The target is a beta-galactosidase C-terminal domain-containing protein from Streptomyces poonensis.

Target sequence, possibly a single domain: MHEVPRGVEVTESHTESDSFLFFLNHLDEPVTLELRRAGTDALSGRTLAGGDMVRLDAAGVLMLRSRPTTERH

Starting minibinder: MSLKFLKRMEKEVKKVKKNIETGKKSPKELRKELRKIFKELLKEVKKMPPEYKEEAEFVEQALEEFERYGLIRAGIILLTGLISRLISMN

In silico complex, binder last:
Amino acid sequence: MHEVPRGVEVTESHTESDSFLFFLNHLDEPVTLELRRAGTDALSGRTLAGGDMVRLDAAGVLMLRSRPTTERH
Amino acid sequence: MSLKFLKRMEKEVKKVKKNIETGKKSPKELRKELRKIFKELLKEVKKMPPEYKEEAEFVEQALEEFERYGLIRAGIILLTGLISRLISMN
């Protein structure tokens, strides 16, 4: 479960093998958040690590694909 | 999947965004329009060679997220980003 800054909304979905976290910045200004899980930014292709600080642009979205160690279903 | 198709999808997303700003359409109508764009994009990206398999999964999961939560602003941003990613692969 993720804690996020004010103005950021997080939702989650799952496939059999992956989790997808969606972070939406509702603010009209950039927001920085700390990731609690490693994954790949699906929109940019960048690899991100747990503990990384990520900046969401104003009205930005991060779609993070996380590869859990096996079992999340 | 052609650049012309991707540019058309981009244009359709911008049209939905403009409809939000004008207030002329209900949230239900806006969700229906976005769902159509997602499905059209997913259909075409699934026809692509295996090198696009990851992008097809992203479009599919973004659609499932949208179907589950119905977040209109998030749907627009996801479509815009995924379409831009696909355009840049050319």

All structures and outcomes here are computed predictions; none has been measured.

## Variant 1

On binder helix 3, F58 rests against target F20, A42, M63 and R65, while E65 hydrogen-bonds to target T11 and touches F22. What follows from F58G with E65F?

The pair is predicted to stabilize the complex, and both edits are carried forward. G58 only grazes the target, while F65 lies against target F22 and L24. An aromatic ring plausibly suits that hydrophobic patch better than a carboxylate, though neither edit can be credited alone.

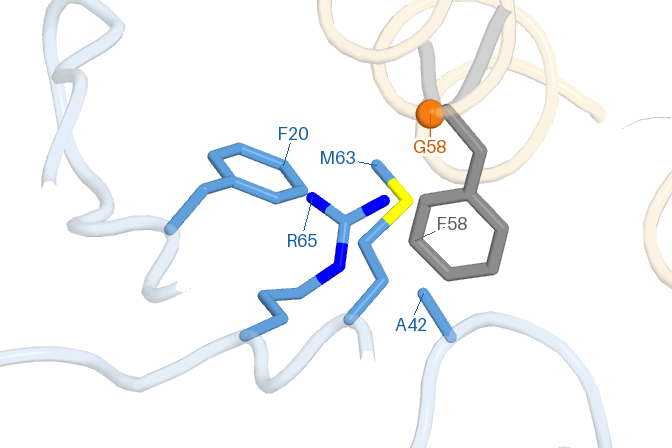
F58G beside target F20, A42, M63 and R65, with the old side chain gray, the new one orange and target residues blue. The close-ups each come from a single predicted structure, whose polar contacts are dashed; only those that persist from model to model count as bonds in the text.

## Variant 2

Binder E54 touches target R65 and shares a backbone hydrogen bond with it; binder Q61, also on helix 3, hydrogen-bonds to target S13 and touches T15 and F20. How do E54W and Q61Y fare?

Computed binding drops sharply, and both are discarded. W54 meets target F20 and R65, and Y61 touches target S13 and F22. Neither keeps its hydrogen bond, suggesting that aromatic bulk is a poor substitute for these polar contacts.

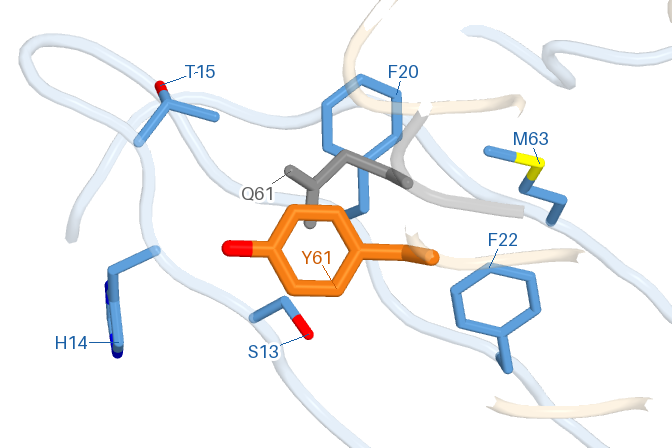
Q61Y with target S13, T15, F20 and F22.

## Variant 3

Binder E55, on helix 3, only brushes target R65, and binder G81, on helix 4, hardly reaches target L43. What do E55L and G81D do?

They rank far below the best design so far and are dropped. No reliable binding arrangement is predicted, so the new contacts are unknown. Aspartate may force bulk and charge against the hydrophobic target L43, but E55L could also contribute.

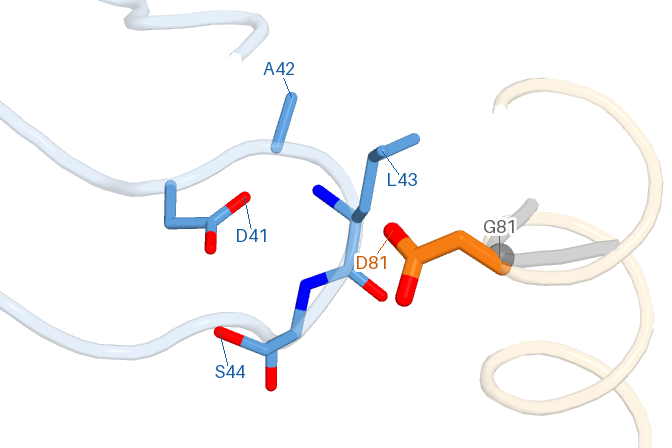
G81D, overlaid on the earlier design's pose, near target D41, A42, L43 and S44.

## Variant 4

Along binder helix 3, A62 touches target M63, and F65 covers target F22 and L24. What is the effect of A62S with F65G?

The combination is computed to be highly unfavorable and is rejected. The binder can no longer be placed with confidence. Both edits reduce nonpolar surface facing a hydrophobic patch, and glycine can loosen a helix, so either might be responsible.

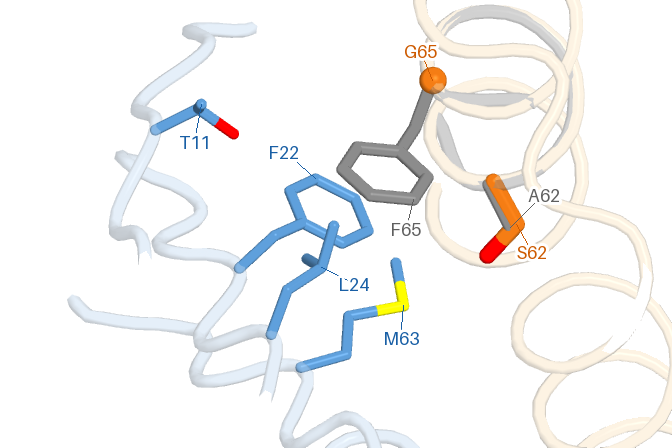
F65G and A62S, overlaid on the earlier pose, with target T11, F22, L24 and M63.

## Variant 5

Binder E54 lies against target R65, sharing a backbone hydrogen bond. What happens with E54F alone?

Computed binding goes down, so glutamate stays. F54 preserves both interactions, but binder F65 loses target L24 and binder A74 loses target V61. A negative charge may suit the neighboring arginine better than a ring does, even without a salt bridge.

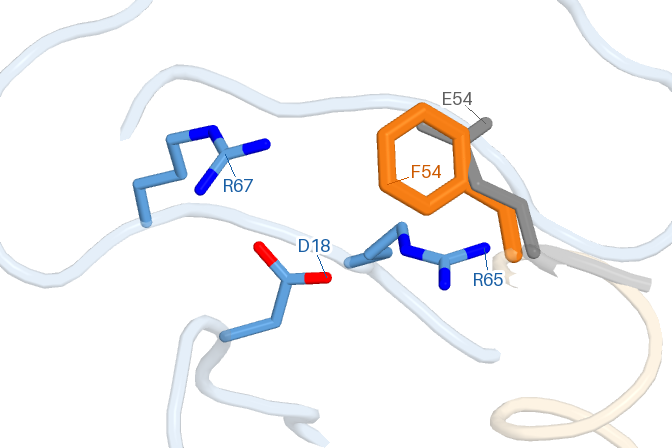
E54F with target D18, R65 and R67.

## Variant 6

Binder I87, on helix 4, makes no lasting contact with the target. How does I87M compare?

It ranks about level with the best design so far and is not adopted. Methionine finds no stable partner either, which probably explains the tolerance. The contacts with target L24 and V61 lost in variant 5 vanish here too, so they are unlikely to explain that decline by themselves.

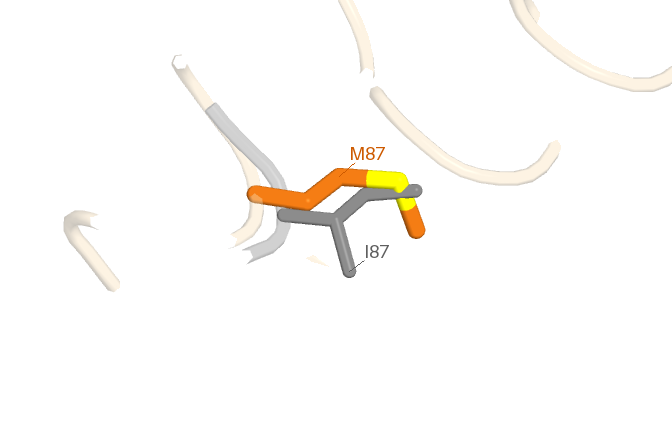
I87M, with no target residue near enough to be drawn.

## Variant 7

Binder Y69, on helix 3, touches target T11, while binder L78, on helix 4, nestles among target F22, L43, V61 and M63. Where do Y69L and L78F leave the design?

They are predicted to destabilize the complex severely, and neither is kept. No dependable pose emerges. Phenylalanine may be too large for the space that leucine fills, although the loss of tyrosine could matter as well.

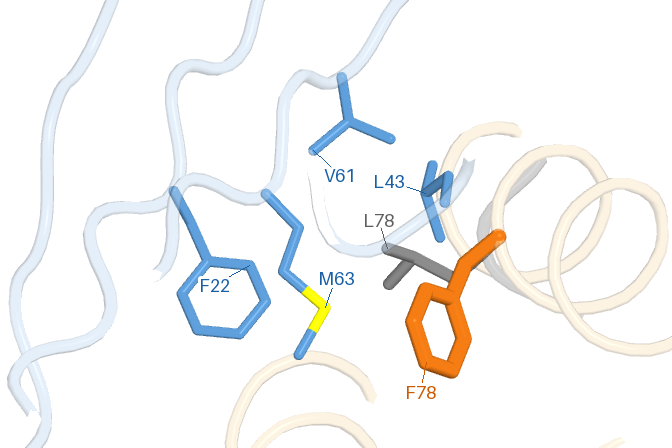
L78F, overlaid on the earlier pose, among target F22, L43, V61 and M63.

## Variant 8

Binder L71, in a loop, skims target L24 and H26, and binder E54 adjoins target R65. What comes of E54M with L71R?

This variant ranks lower and is set aside. R71 gains a hydrogen bond to target H26, and M54 retains the interactions with target R65. These contacts do not explain the decline, though removing the charge at binder position 54 echoes variant 5.

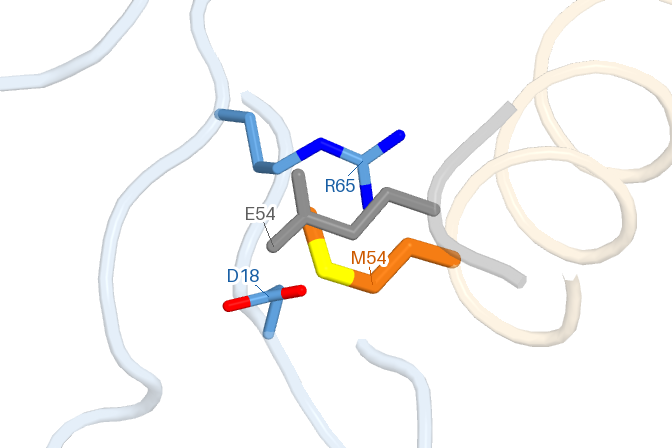
E54M beside target D18 and R65.

## Variant 9

Binder G58 makes only glancing contact with target F20, M63 and R65. What does G58N do?

Computed binding goes up, and G58N joins E65F in the best design so far. Asparagine touches target A42 and hydrogen-bonds to target R65. Its compact amide appears to suit this spot, where a hydrophobic patch meets a charged side chain.

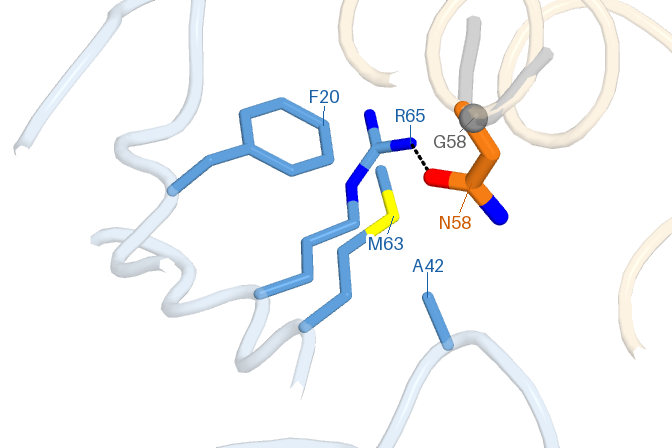
G58N with target F20, A42, M63 and R65.

## Variant 10

On binder helix 4, R73 leans on target A59. How does R73K fare?

Predicted binding is essentially unchanged, and arginine is retained. Lysine keeps the positive charge but has no persistent target contact, which suggests that touching target A59 contributes little.

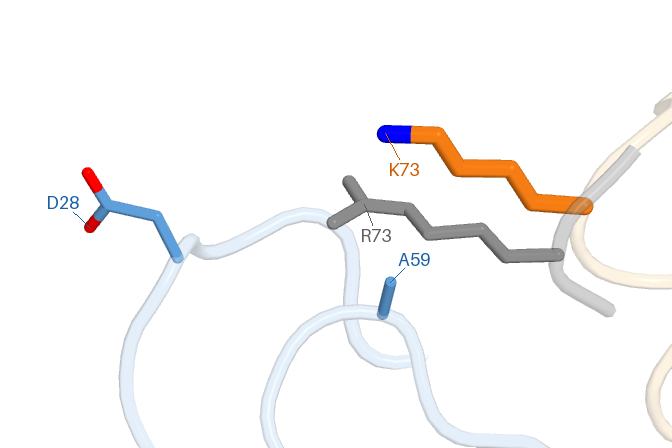
R73K near target D28 and A59.

## Variant 11

Binder Q61 hydrogen-bonds to target S13 and touches T15 and F20; binder R85, on helix 4, lies along target loop residues S44 and G45. What follows from Q61R with R85L?

The pair is computed to be strongly unfavorable and is discarded. With no trustworthy pose, the cause is uncertain. Arginine may fit poorly where glutamine bonded, or leucine may be a poor partner for the loop's polar groups.

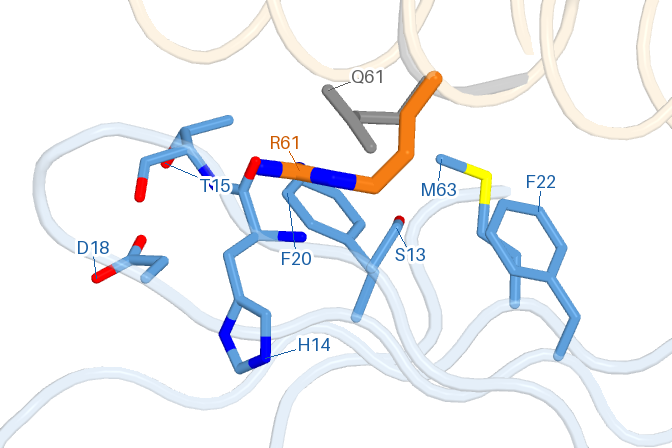
Q61R, overlaid on the earlier pose, with target S13, T15, D18 and F20.

## Variant 12

Binder Y69 rests against target T11. What happens with Y69K?

The edit is predicted to stabilize the complex and is carried forward alongside N58 and F65. Lysine forms a salt bridge with target E9. Pairing with that acidic strand residue seems to be worth more than laying a ring against threonine.

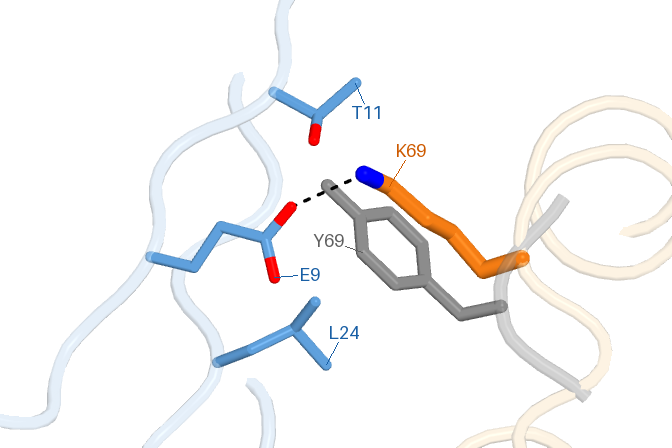
Y69K with target E9, T11 and L24.

## Variant 13

Binder K69 pairs with target E9, and binder L82, on helix 4, touches target L43. How do K69L and L82W compare?

They rank far lower, and neither is adopted. L69 touches target T11 without the salt bridge, while W82 reaches target L43 and M63, and binder A62 loses its contact with that methionine. The missing charge pair, crowding by tryptophan, or both could account for the fall.

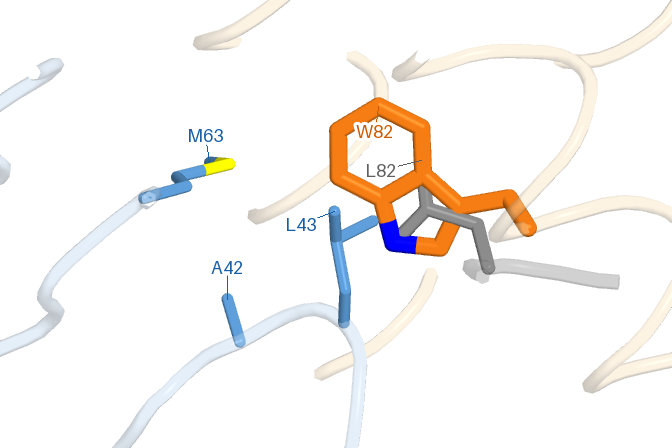
L82W beside target A42, L43 and M63.

## Variant 14

Binder N58 hydrogen-bonds to target R65. What is the effect of N58M?

Computed binding falls, so asparagine stays. Methionine spreads over target F20, A42, M63 and R65 but gives up the hydrogen bond. Target R65 also switches its salt bridge from binder E57 to binder E54 and loses the backbone hydrogen bond. The polar network around this arginine apparently matters more than extra hydrophobic contact.

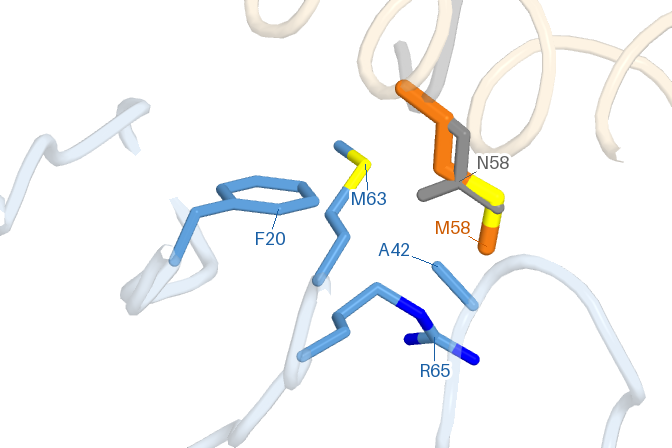
N58M with target F20, A42, M63 and R65.

## Variant 15

Binder E54 and N58 both hydrogen-bond with target R65, the former through a backbone interaction. What do E54M and N58V do together?

They are predicted to destabilize the complex and are dropped. V58 meets target F20, A42 and M63, and M54 still touches target R65. Both hydrogen bonds disappear, as does the salt bridge from binder E57, probably leaving the arginine short of polar partners.

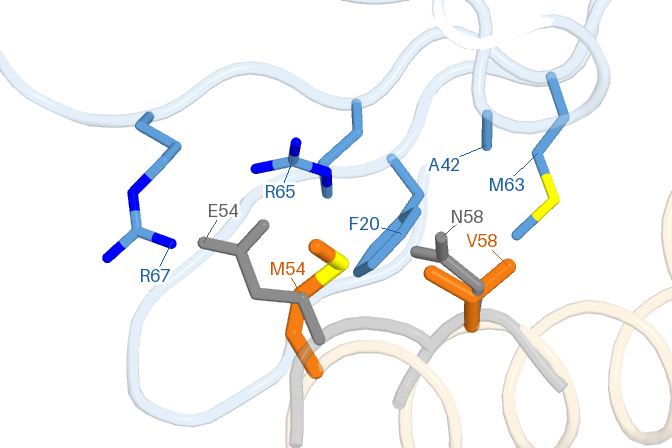
N58V and E54M with target F20, A42, M63, R65 and R67.

## Variant 16

Binder N58 offers target R65 a small hydrogen-bonding amide. How does N58W fare?

It ranks far below the best design so far and is rejected. Tryptophan contacts target F20, T40, A42, M63, L64 and R65 without that hydrogen bond, while binder L78 and L82 both lose target L43. The large ring may wedge helix 4 away from the target loop.

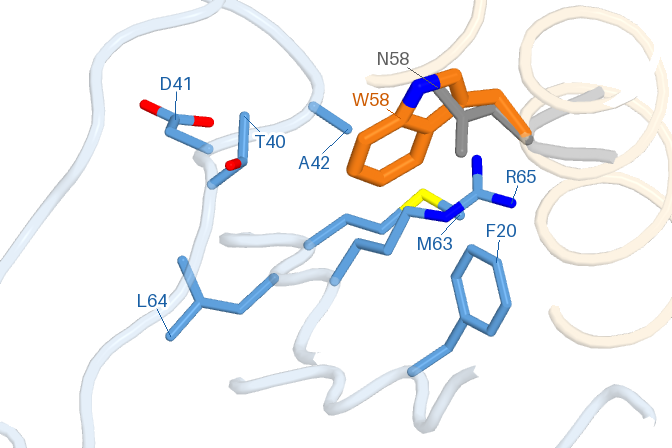
N58W among target F20, T40, A42, M63, L64 and R65.

## Variant 17

Binder R68, on helix 3, scarcely reaches target T11 and E12, while binder N58 bonds to target R65. What comes of N58L with R68P?

The pair is computed to be unfavorable and is not kept. L58 trades the hydrogen bond for contact with target F20, A42 and M63, and P68 has no consistent target partner. That trade may be costly, as with methionine, and proline could also distort the helix.

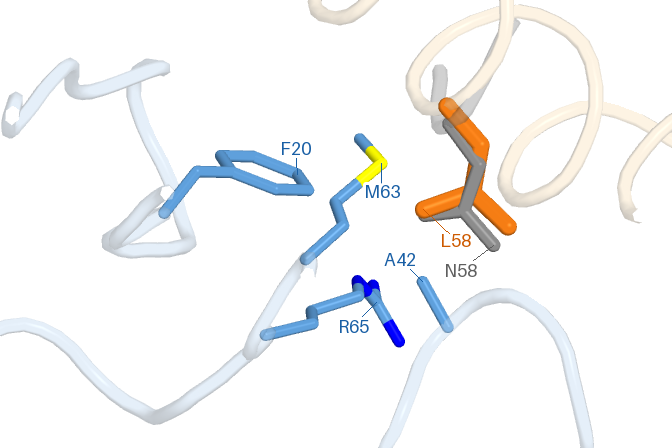
N58L beside target F20, A42, M63 and R65.

## Variant 18

Binder L78 sits among target F22, L43, V61 and M63. What does L78I do?

Computed binding holds roughly steady, and leucine remains. Isoleucine keeps target F22, L43 and V61 but misses M63, and binder L71 loses target L24. Similar size and hydrophobicity seem sufficient here despite the different branching.

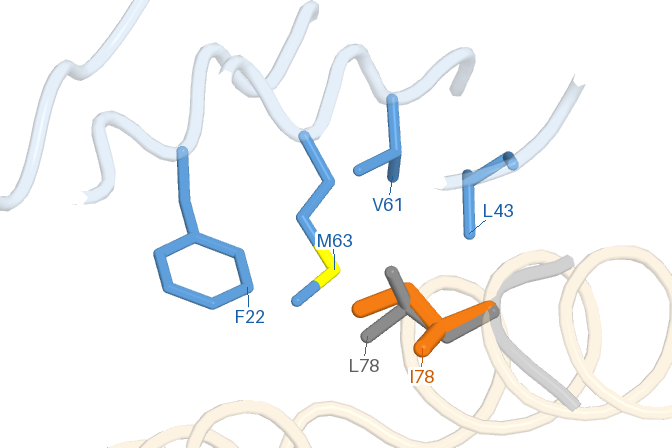
L78I among target F22, L43, V61 and M63.

## Variant 19

Binder E54 and N58 both engage target R65, with the glutamate also near the like charge of target D18. What follows from E54P with N58L?

The variant ranks lower and is set aside. P54 keeps the backbone hydrogen bond, while L58 touches target F20, A42, M63 and R65 without asparagine's bond. Binder R85 leaves target L43, S44 and G45 to hydrogen-bond with the backbone of target A42. Any relief of charge repulsion seems outweighed, perhaps by the loss of polar side chains around target R65.

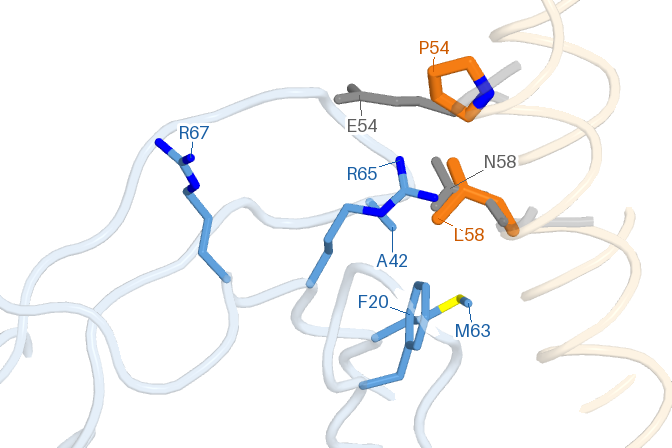
N58L and E54P with target F20, A42, M63, R65 and R67.

## What this target wants

The best design overall is variant 12, which carries F58N, E65F and Y69K relative to the start. It ranks far above the starting design, and its interface is predicted with confidence.

Final sequence: MSLKFLKRMEKEVKKVKKNIETGKKSPKELRKELRKIFKELLKEVKKMPPEYKEEAENVEQALEFFERKGLIRAGIILLTGLISRLISMN

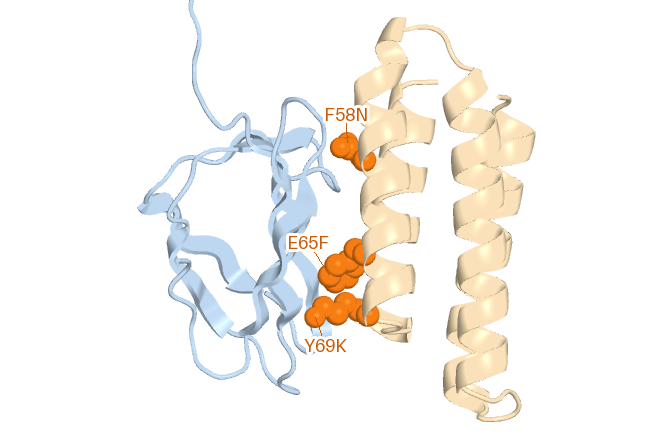
The final complex, with the target pale blue, the binder pale orange and side chains that differ from the start as orange spheres.

The predictions favor a hydrophobic center, in which binder A62, F65, I77, L78 and L82 cover target F22, L24, L43, V61 and M63. On the binder, this means a small residue at 62, an aromatic ring at 65 and medium aliphatic side chains on helix 4, with leucine and isoleucine about equal at 78. The other preferences in this center rest on modelled contacts or paired edits, so they are less certain.

Around that center, the predictions favor matched polar partners. Single edits support asparagine at binder 58 for target R65, lysine at binder 69 for target E9, and glutamate over phenylalanine at binder 54. Binder E57 adds a salt bridge to target R65, binder Q61 hydrogen-bonds to target S13, and binder R85 lies along the target loop from L43 to G45.

The clearest thing to avoid is exchanging the polar partners of target R65 for hydrophobic side chains, especially tryptophan at binder 58, even when they touch more of the target. Paired edits also suggest caution with aromatic bulk at binder 78 or 82, aspartate at 81, glycine at 65, and replacing Q61.